# Mutating a minibinder against a HigA antidote protein

The target is a HigA family addiction module antidote protein from a Gammaproteobacteria bacterium.

Target sequence: MKNKLNPVHPGEILKEELRERGLSATALAQSLDLPVHLITSILSKQTQITLETAILLSQFFHTSPHFWLNLQESWRIRQAENRLNLSRSIDFDL

Starting binder: SYYELIEEFEELSEEEDPSEAERRIQRAHQEMWREFLDKFQEAYDEASEDGGGDDEDRRDYRKAFREILYKFDRKFQRLLRRLRS

Predicted starting complex, target first:
């Protein structure tokens, strides 16, 4: 265990969803009535998924909103741990 | 393993009163999700190291991870509906 603190951003999962369905970022943005820039920013890991966006994604992909929000939260926590130079040793058993 | 976590998730929902079960299910969901991300990240880094970092090599891991997340999410949603009904 070392510097593998590169957590999976929800944009990576969204990218795979689009590939599996043959959808472009533009088509998804159109379906959700969202700016294309917002979708591409999420896909490129440049912005966070808001509560509103998570709800729209959940309705489109038939997930819970927590699906997207939990991915976002885990990524945020990992990024903060990296910034604070915290090790996994703080994650004590149980 | 992931399947043991799924079984544990089901047991929690069946043993308790609805309000306590829902709270424990939400906690278990968050904890299992974090554990999955840790294990997935480790495997993902290893696959990237061997495959030279090609997106196609990492795609198989992303697809598997996505499928596991969906199965977990569907089970989670089903259990919550059962508790709330």
């Amino acid at each position: 265990m070392k510097n593998k603190l590169n957590p999976v951003h929800p944009g990576e999962i969204l990218k795979e969803e689009l590939r599996e369905r043959g959808l472009s970022a533009t088509a998804l943005a159109q379906s959700l009535d969202l700016p294309v820039h917002l979708i591409t920013s999420i896909l490129s890991k440049q912005t966070q998924i808001t509560l509103e966006t998570a709800i729209l994604l959940s309705q489109f992909f038939h997930t819970s909103p927590h699906f997207w929000l939990n991915l976002q939260e885990s990524w945020r926590i990992r990024q903060a741990e990296n910034r604070l130079n915290l090790s996994r040793s703080i994650d004590f058993d149980l | 393993s992931y399947y043991e976590l799924i079984e544990e998730f089901e047991e929690l929902s069946e043993e308790e009163d609805p309000s306590e079960a829902e709270r424990r299910i939400q906690r278990a969901h968050q904890e299992m999700w974090r554990e999955f991300l840790d294990k997935f990240q480790e495997a993902y880094d290893e696959a990237s190291e061997d495959g030279g970092g090609d997106d196609e090599d990492r795609r198989d891991y992303r697809k598997a991870f996505r499928e596991i997340l969906y199965k977990f999410d569907r089970k989670f949603q089903r259990l919550l509906r059962r508790l709330r009904s």

All structures and binding effects here are computed predictions, not measurements.

## Y44F+D73Y

Problem: Before I order Y44F+D73Y, does it hurt predicted binding?

Solution: Yes, so the starting design remains the parent. Binder Asp73, in helix 3, hydrogen-bonds to target Ser64 and packs against Thr63 and Phe67. A bulky tyrosine probably disrupts that fit, although Tyr44 also loses its hydroxyl. The mutant cannot be placed confidently.

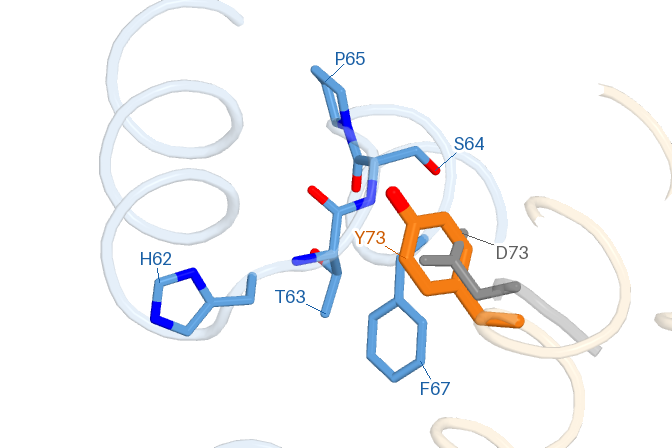
D73Y on the parent's pose near target Thr63, Ser64 and Phe67, with the old side chain gray, the new orange and target residues blue. Throughout, dashed lines are the polar contacts of just the one model drawn; a bond that most other predictions lack is treated as absent in the text.

## E11R+D45R

Problem: True or false: E11R+D45R strengthens predicted binding.

Solution: True, and this mutant becomes the parent. In binder helix 2, Asp45 only grazes target Lys4, whereas the longer Arg45 packs against Lys4 and Leu5. Binder Arg66 also gains a salt bridge to target Glu20. Position 11 makes no lasting contact, but its contribution cannot be separated.

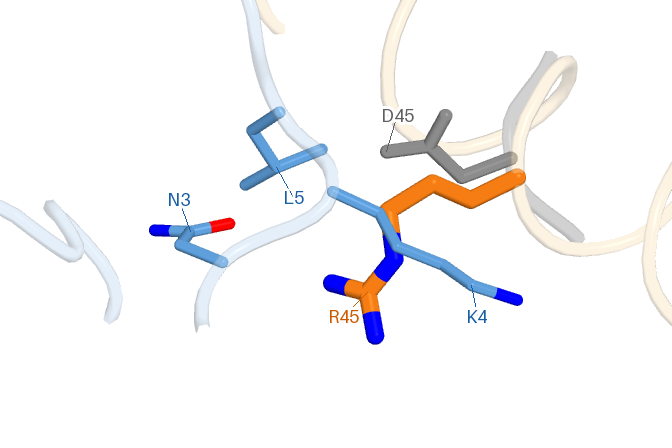
D45R near target Lys4 and Leu5, with the old binder laid onto the new pose.

## F76Y

Problem: Does F76Y push predicted affinity up or down?

Solution: Down, and the parent stays. Binder Phe76, in helix 3, rests against target Ser64. Adding one hydroxyl leaves no reliable pose, perhaps because the site lacks room or a partner for it.

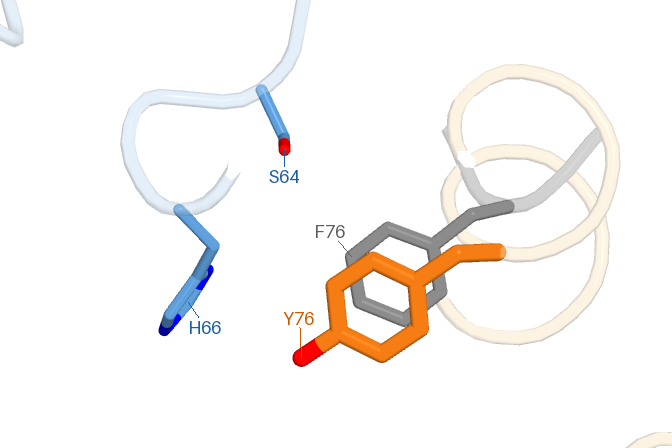
F76Y near target Ser64 and His66.

## L37F+R66F

Problem: Before L37F+R66F goes on the order sheet, is it expected to hurt binding?

Solution: Yes, so it is dropped. Binder Leu37, in helix 2, packs against target Leu71, while Arg66, in helix 3, forms salt bridges with target Glu17 and Glu20. Phenylalanine adds bulk at the first site and removes charge at the second. Either could explain the uncertain pose.

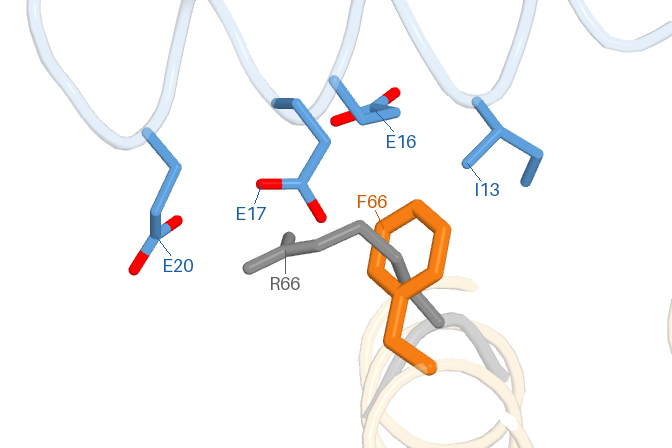
R66F on the parent's pose near target Ile13, Glu17 and Glu20.

## H29F+W33M

Problem: True or false: H29F+W33M improves modelled binding.

Solution: False; it weakens, and the parent stands. In binder helix 2, His29 brushes target His66 and Asn70, and Trp33 lies against Phe67 and Asn70. One mutation removes polarity and the other bulk, but without a dependable pose, neither can be singled out.

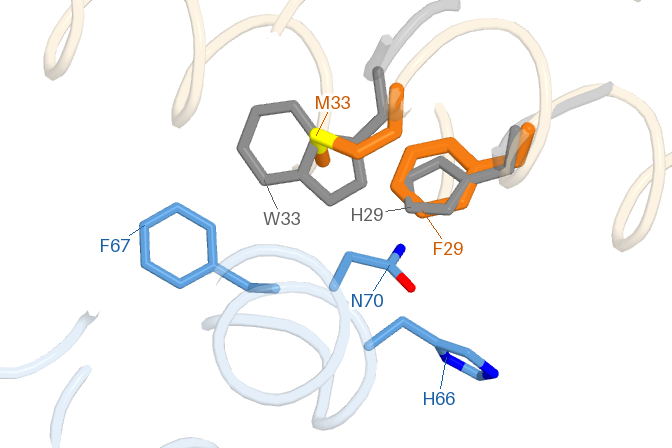
H29F+W33M near target His66, Phe67 and Asn70.

## L37Y+D73I

Problem: Which way does L37Y+D73I move predicted affinity?

Solution: Sharply down, with no convincing pose, so it is discarded. Isoleucine cannot reproduce binder Asp73's side-chain hydrogen bonding with target Ser64. Tyrosine may also be too large where binder Leu37 meets target Leu71.

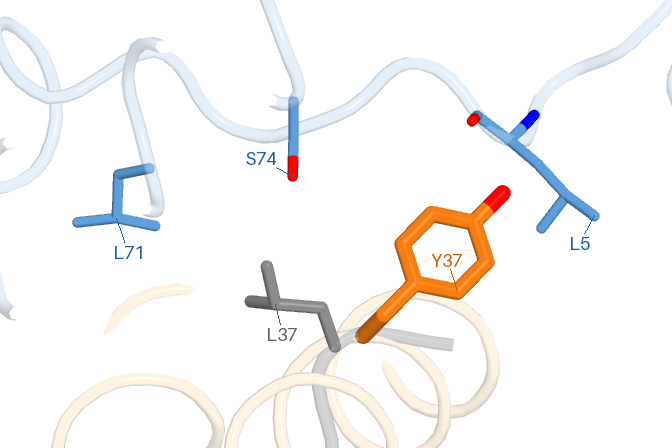
L37Y on the parent's pose near target Leu5, Leu71 and Ser74.

## R45K+Y70S

Problem: Would ordering R45K+Y70S cost predicted binding?

Solution: Yes, heavily; the parent is kept. Binder Tyr70, in helix 3, hydrogen-bonds to target Glu17 and packs against Thr63 and Phe67. Serine is probably too short for either job. Lys45 preserves charge and looks milder, though the pair leaves no trustworthy pose to check.

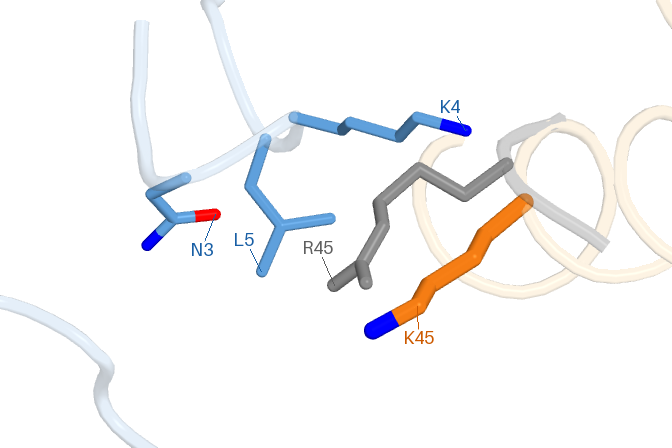
R45K on the parent's pose near target Lys4 and Leu5.

## R45T+Q77G

Problem: True or false: R45T+Q77G tightens computed binding.

Solution: False; it weakens, the pose becomes uncertain and the parent stays. Threonine lacks binder Arg45's reach toward target Lys4 and Leu5. Glycine removes the side chain with which binder Gln77 hydrogen-bonds to target His62's backbone, and may loosen helix 3.

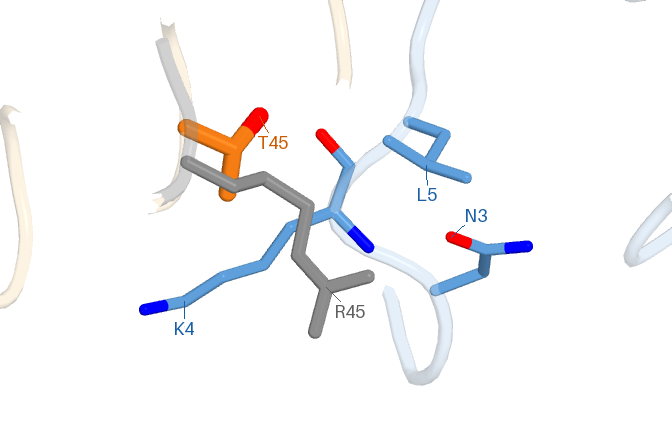
R45T on the parent's pose near target Lys4 and Leu5.

## R66Y

Problem: In your opinion, does R66Y raise or lower predicted affinity?

Solution: It lowers it and is not kept. Binder Arg66 packs against target Ile13 and pairs with Glu17 and Glu20. With tyrosine alone, no clear pose emerges, suggesting that this acidic patch prefers a flexible, positive side chain to a neutral ring.

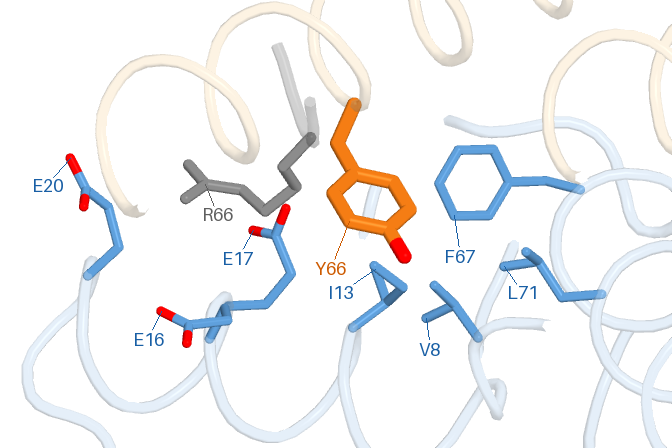
R66Y on the parent's pose near target Ile13, Glu16, Glu17 and Glu20.

## E49D+K63L

Problem: Before I order E49D+K63L, does it harm modelled binding?

Solution: No, it is essentially neutral, so the parent stays. Shortening binder loop residue Glu49 removes a glancing contact with target Lys4. In helix 3, Leu63 packs against target Glu16, where Lys63 has no steady partner. The pose shifts without a net benefit.

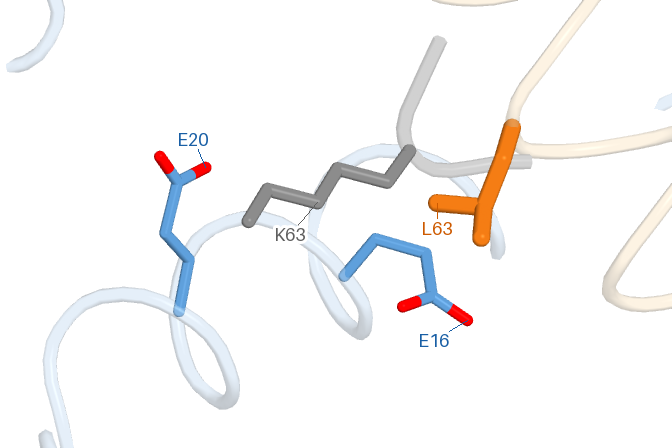
K63L near target Glu16 and Glu20.

## L37N+Y70E

Problem: True or false: L37N+Y70E strengthens predicted binding.

Solution: False; it becomes much weaker and the mutant is dropped. Binder Asn37 offers a polar amide to the greasy target Leu71. Binder Glu70 trades a packing ring for a negative charge near target Glu17. Both plausibly contribute to the unresolved pose.

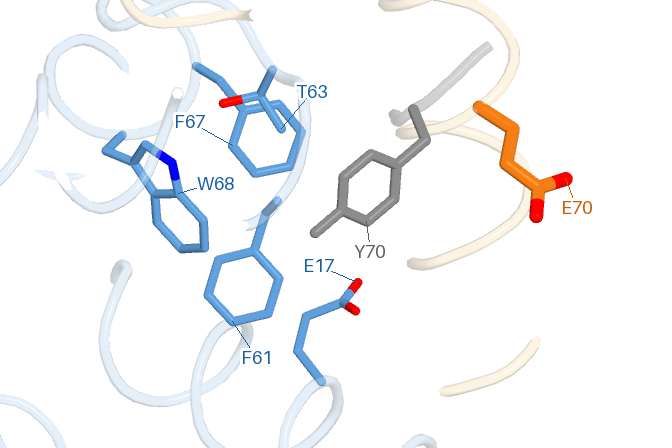
Y70E on the parent's pose near target Glu17, Thr63 and Phe67.

## Q41E

Problem: Does Q41E send expected affinity up or down?

Solution: Neither, it seems, and the parent is retained. In binder helix 2, Gln41 packs against target Pro7. Glu41 keeps that contact and adds packing and a backbone hydrogen bond with Val8. However, the pose shifts and binder Gln77 loses its bond to target His62, possibly offsetting the gain.

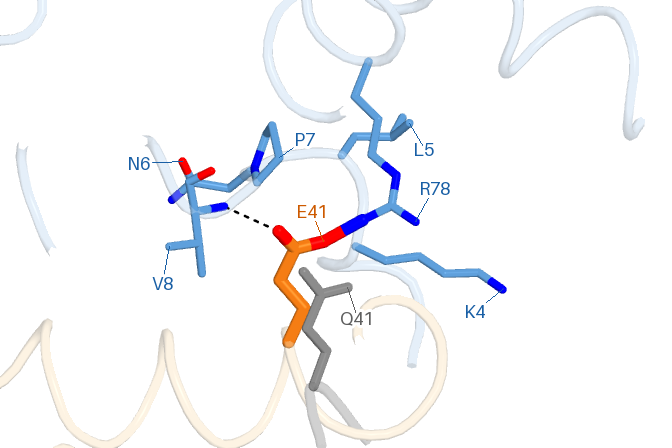
Q41E near target Pro7 and Val8.

## R45V+R66H

Problem: Before R45V+R66H is ordered, should we expect binding to suffer?

Solution: Yes, severely, so the parent stays. Valine shortens the binder's reach toward target Lys4 and Leu5. Histidine, short and mostly uncharged, is unlikely to maintain the salt bridges to target Glu17 and Glu20. No credible pose remains.

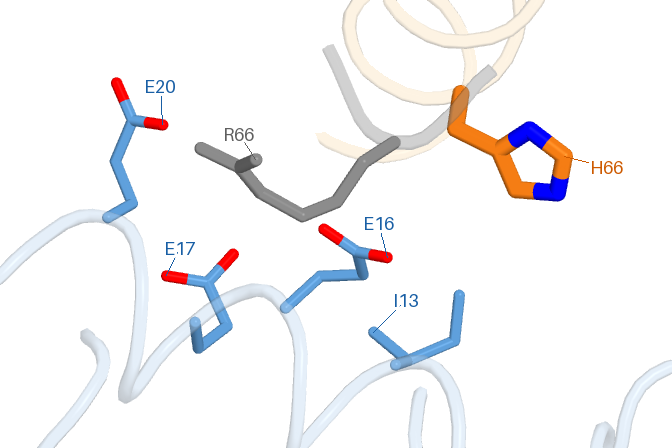
R66H on the parent's pose near target Glu16, Glu17 and Glu20.

## E7R+F40H

Problem: True or false: E7R+F40H improves computed binding.

Solution: True, and it becomes the parent. Neither binder position, in helices 1 and 2, touches the target steadily before or after, so direct contacts do not explain the gain. The pose shifts, bringing binder Trp33 against target Leu71 and binder Tyr44 against target Val8, while binder Phe76 leaves target Ser64.

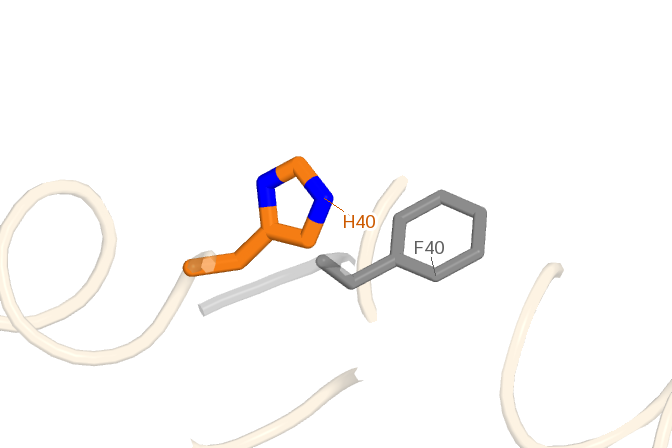
F40H, with no target residue close enough to draw.

## W33M

Problem: Where do you think W33M takes predicted affinity?

Solution: Strongly up, making this the new parent. Binder Met33 touches the same target residues as Trp33: Phe67, Asn70 and Leu71. Its slimmer, flexible chain may let the helices settle better, as binder Gln30 now meets target Asn70 and binder Phe76 regains target Ser64. The earlier loss with H29F+W33M may therefore reflect Phe29 or the different parent.

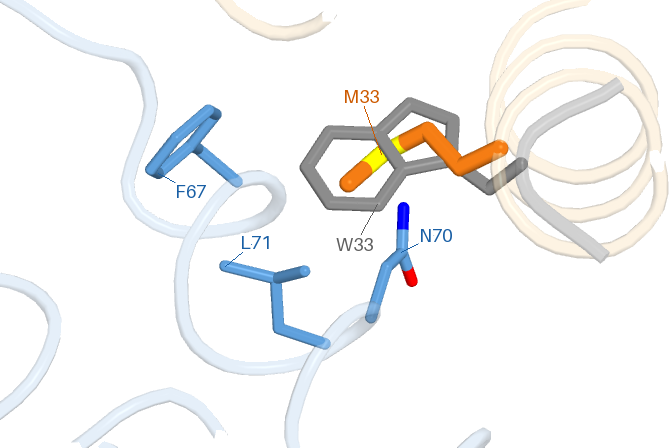
W33M near target Phe67, Asn70 and Leu71.

## Q26E+Q41M

Problem: Before I order Q26E+Q41M, does it hurt predicted binding?

Solution: No, it helps, and it is carried forward. In binder helix 2, Glu26 keeps glutamine's packing against target His66 and adds a hydrogen bond. Met41 extends contact from target Asn6 and Pro7 to Leu5, a natural partner for its nonpolar chain. Either or both could account for the gain.

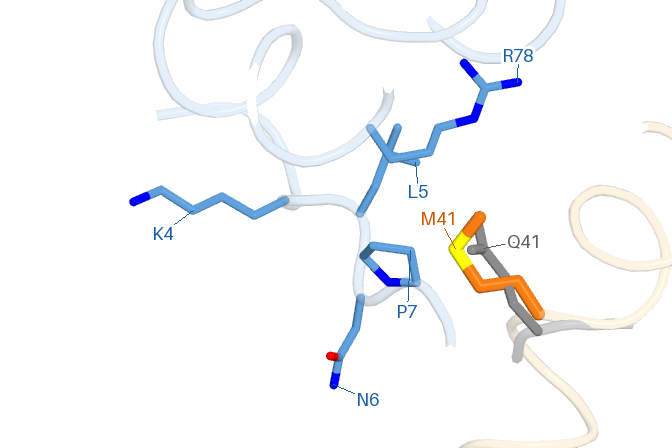
Q41M near target Leu5, Asn6 and Pro7.

## R62D+Y70R

Problem: True or false: R62D+Y70R strengthens modelled binding.

Solution: False; it falls steeply, the pose is unreliable and the parent stays. In binder helix 3, Asp62 replaces arginine's salt bridge to target Glu16 with likely repulsion. Binder Arg70 might pair with target Glu17, but sacrifices the ring that packs against Thr63 and Phe67.

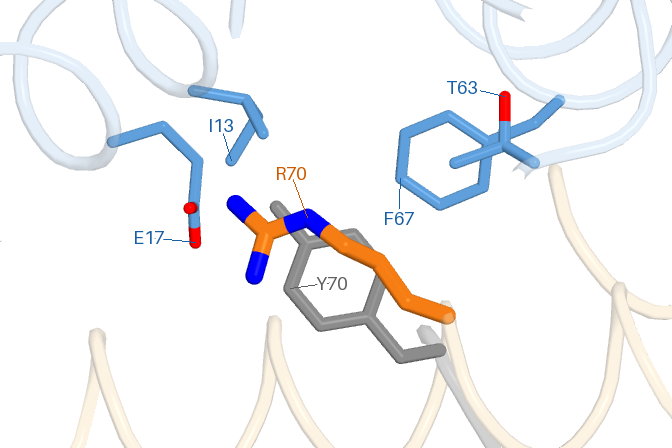
Y70R on the parent's pose near target Glu17, Thr63 and Phe67.

## What the target wants

The best design carries E7R+E11R+Q26E+W33M+F40H+Q41M+D45R and is predicted to bind far better than the start, with a confidently modelled interface.

Final binder: SYYELIREFERLSEEEDPSEAERRIERAHQEMMREFLDKHMEAYREASEDGGGDDEDRRDYRKAFREILYKFDRKFQRLLRRLRS

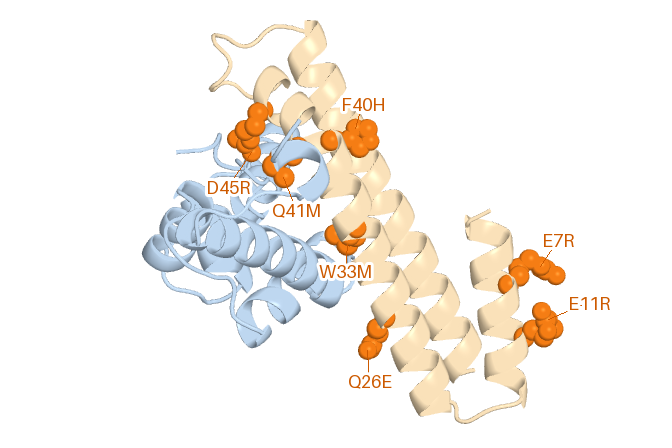
The final complex, with the target pale blue, the binder pale orange and mutated side chains as orange spheres.

Along binder helix 2, the predictions favor nonpolar, nonaromatic side chains at the center: Met33 and Leu37 against target Leu71, and Met41 against target Leu5 to Pro7. Met33 is the clearest single gain. Polar partners flank them, with binder Glu26 bonding to target His66, and binder Asp38 and Arg45 forming salt bridges to target Arg78 and Glu12, respectively.

Along helix 3, they favor positive charge at binder positions 62 and 66, facing target Glu16, Glu17 and Glu20. Binder Tyr70 supplies both a ring for target Phe67 and a hydrogen bond to Glu17. The small, polar binder Asp73 suits target Ser64, with binder Phe76 and Gln77 packing alongside.

The predictions most clearly discourage tyrosine at binder positions 66 and 76, each tested alone. Replacing Leu37, Arg45, Arg62, Tyr70, Asp73 or Gln77 also looks risky, although that evidence comes only from paired mutations.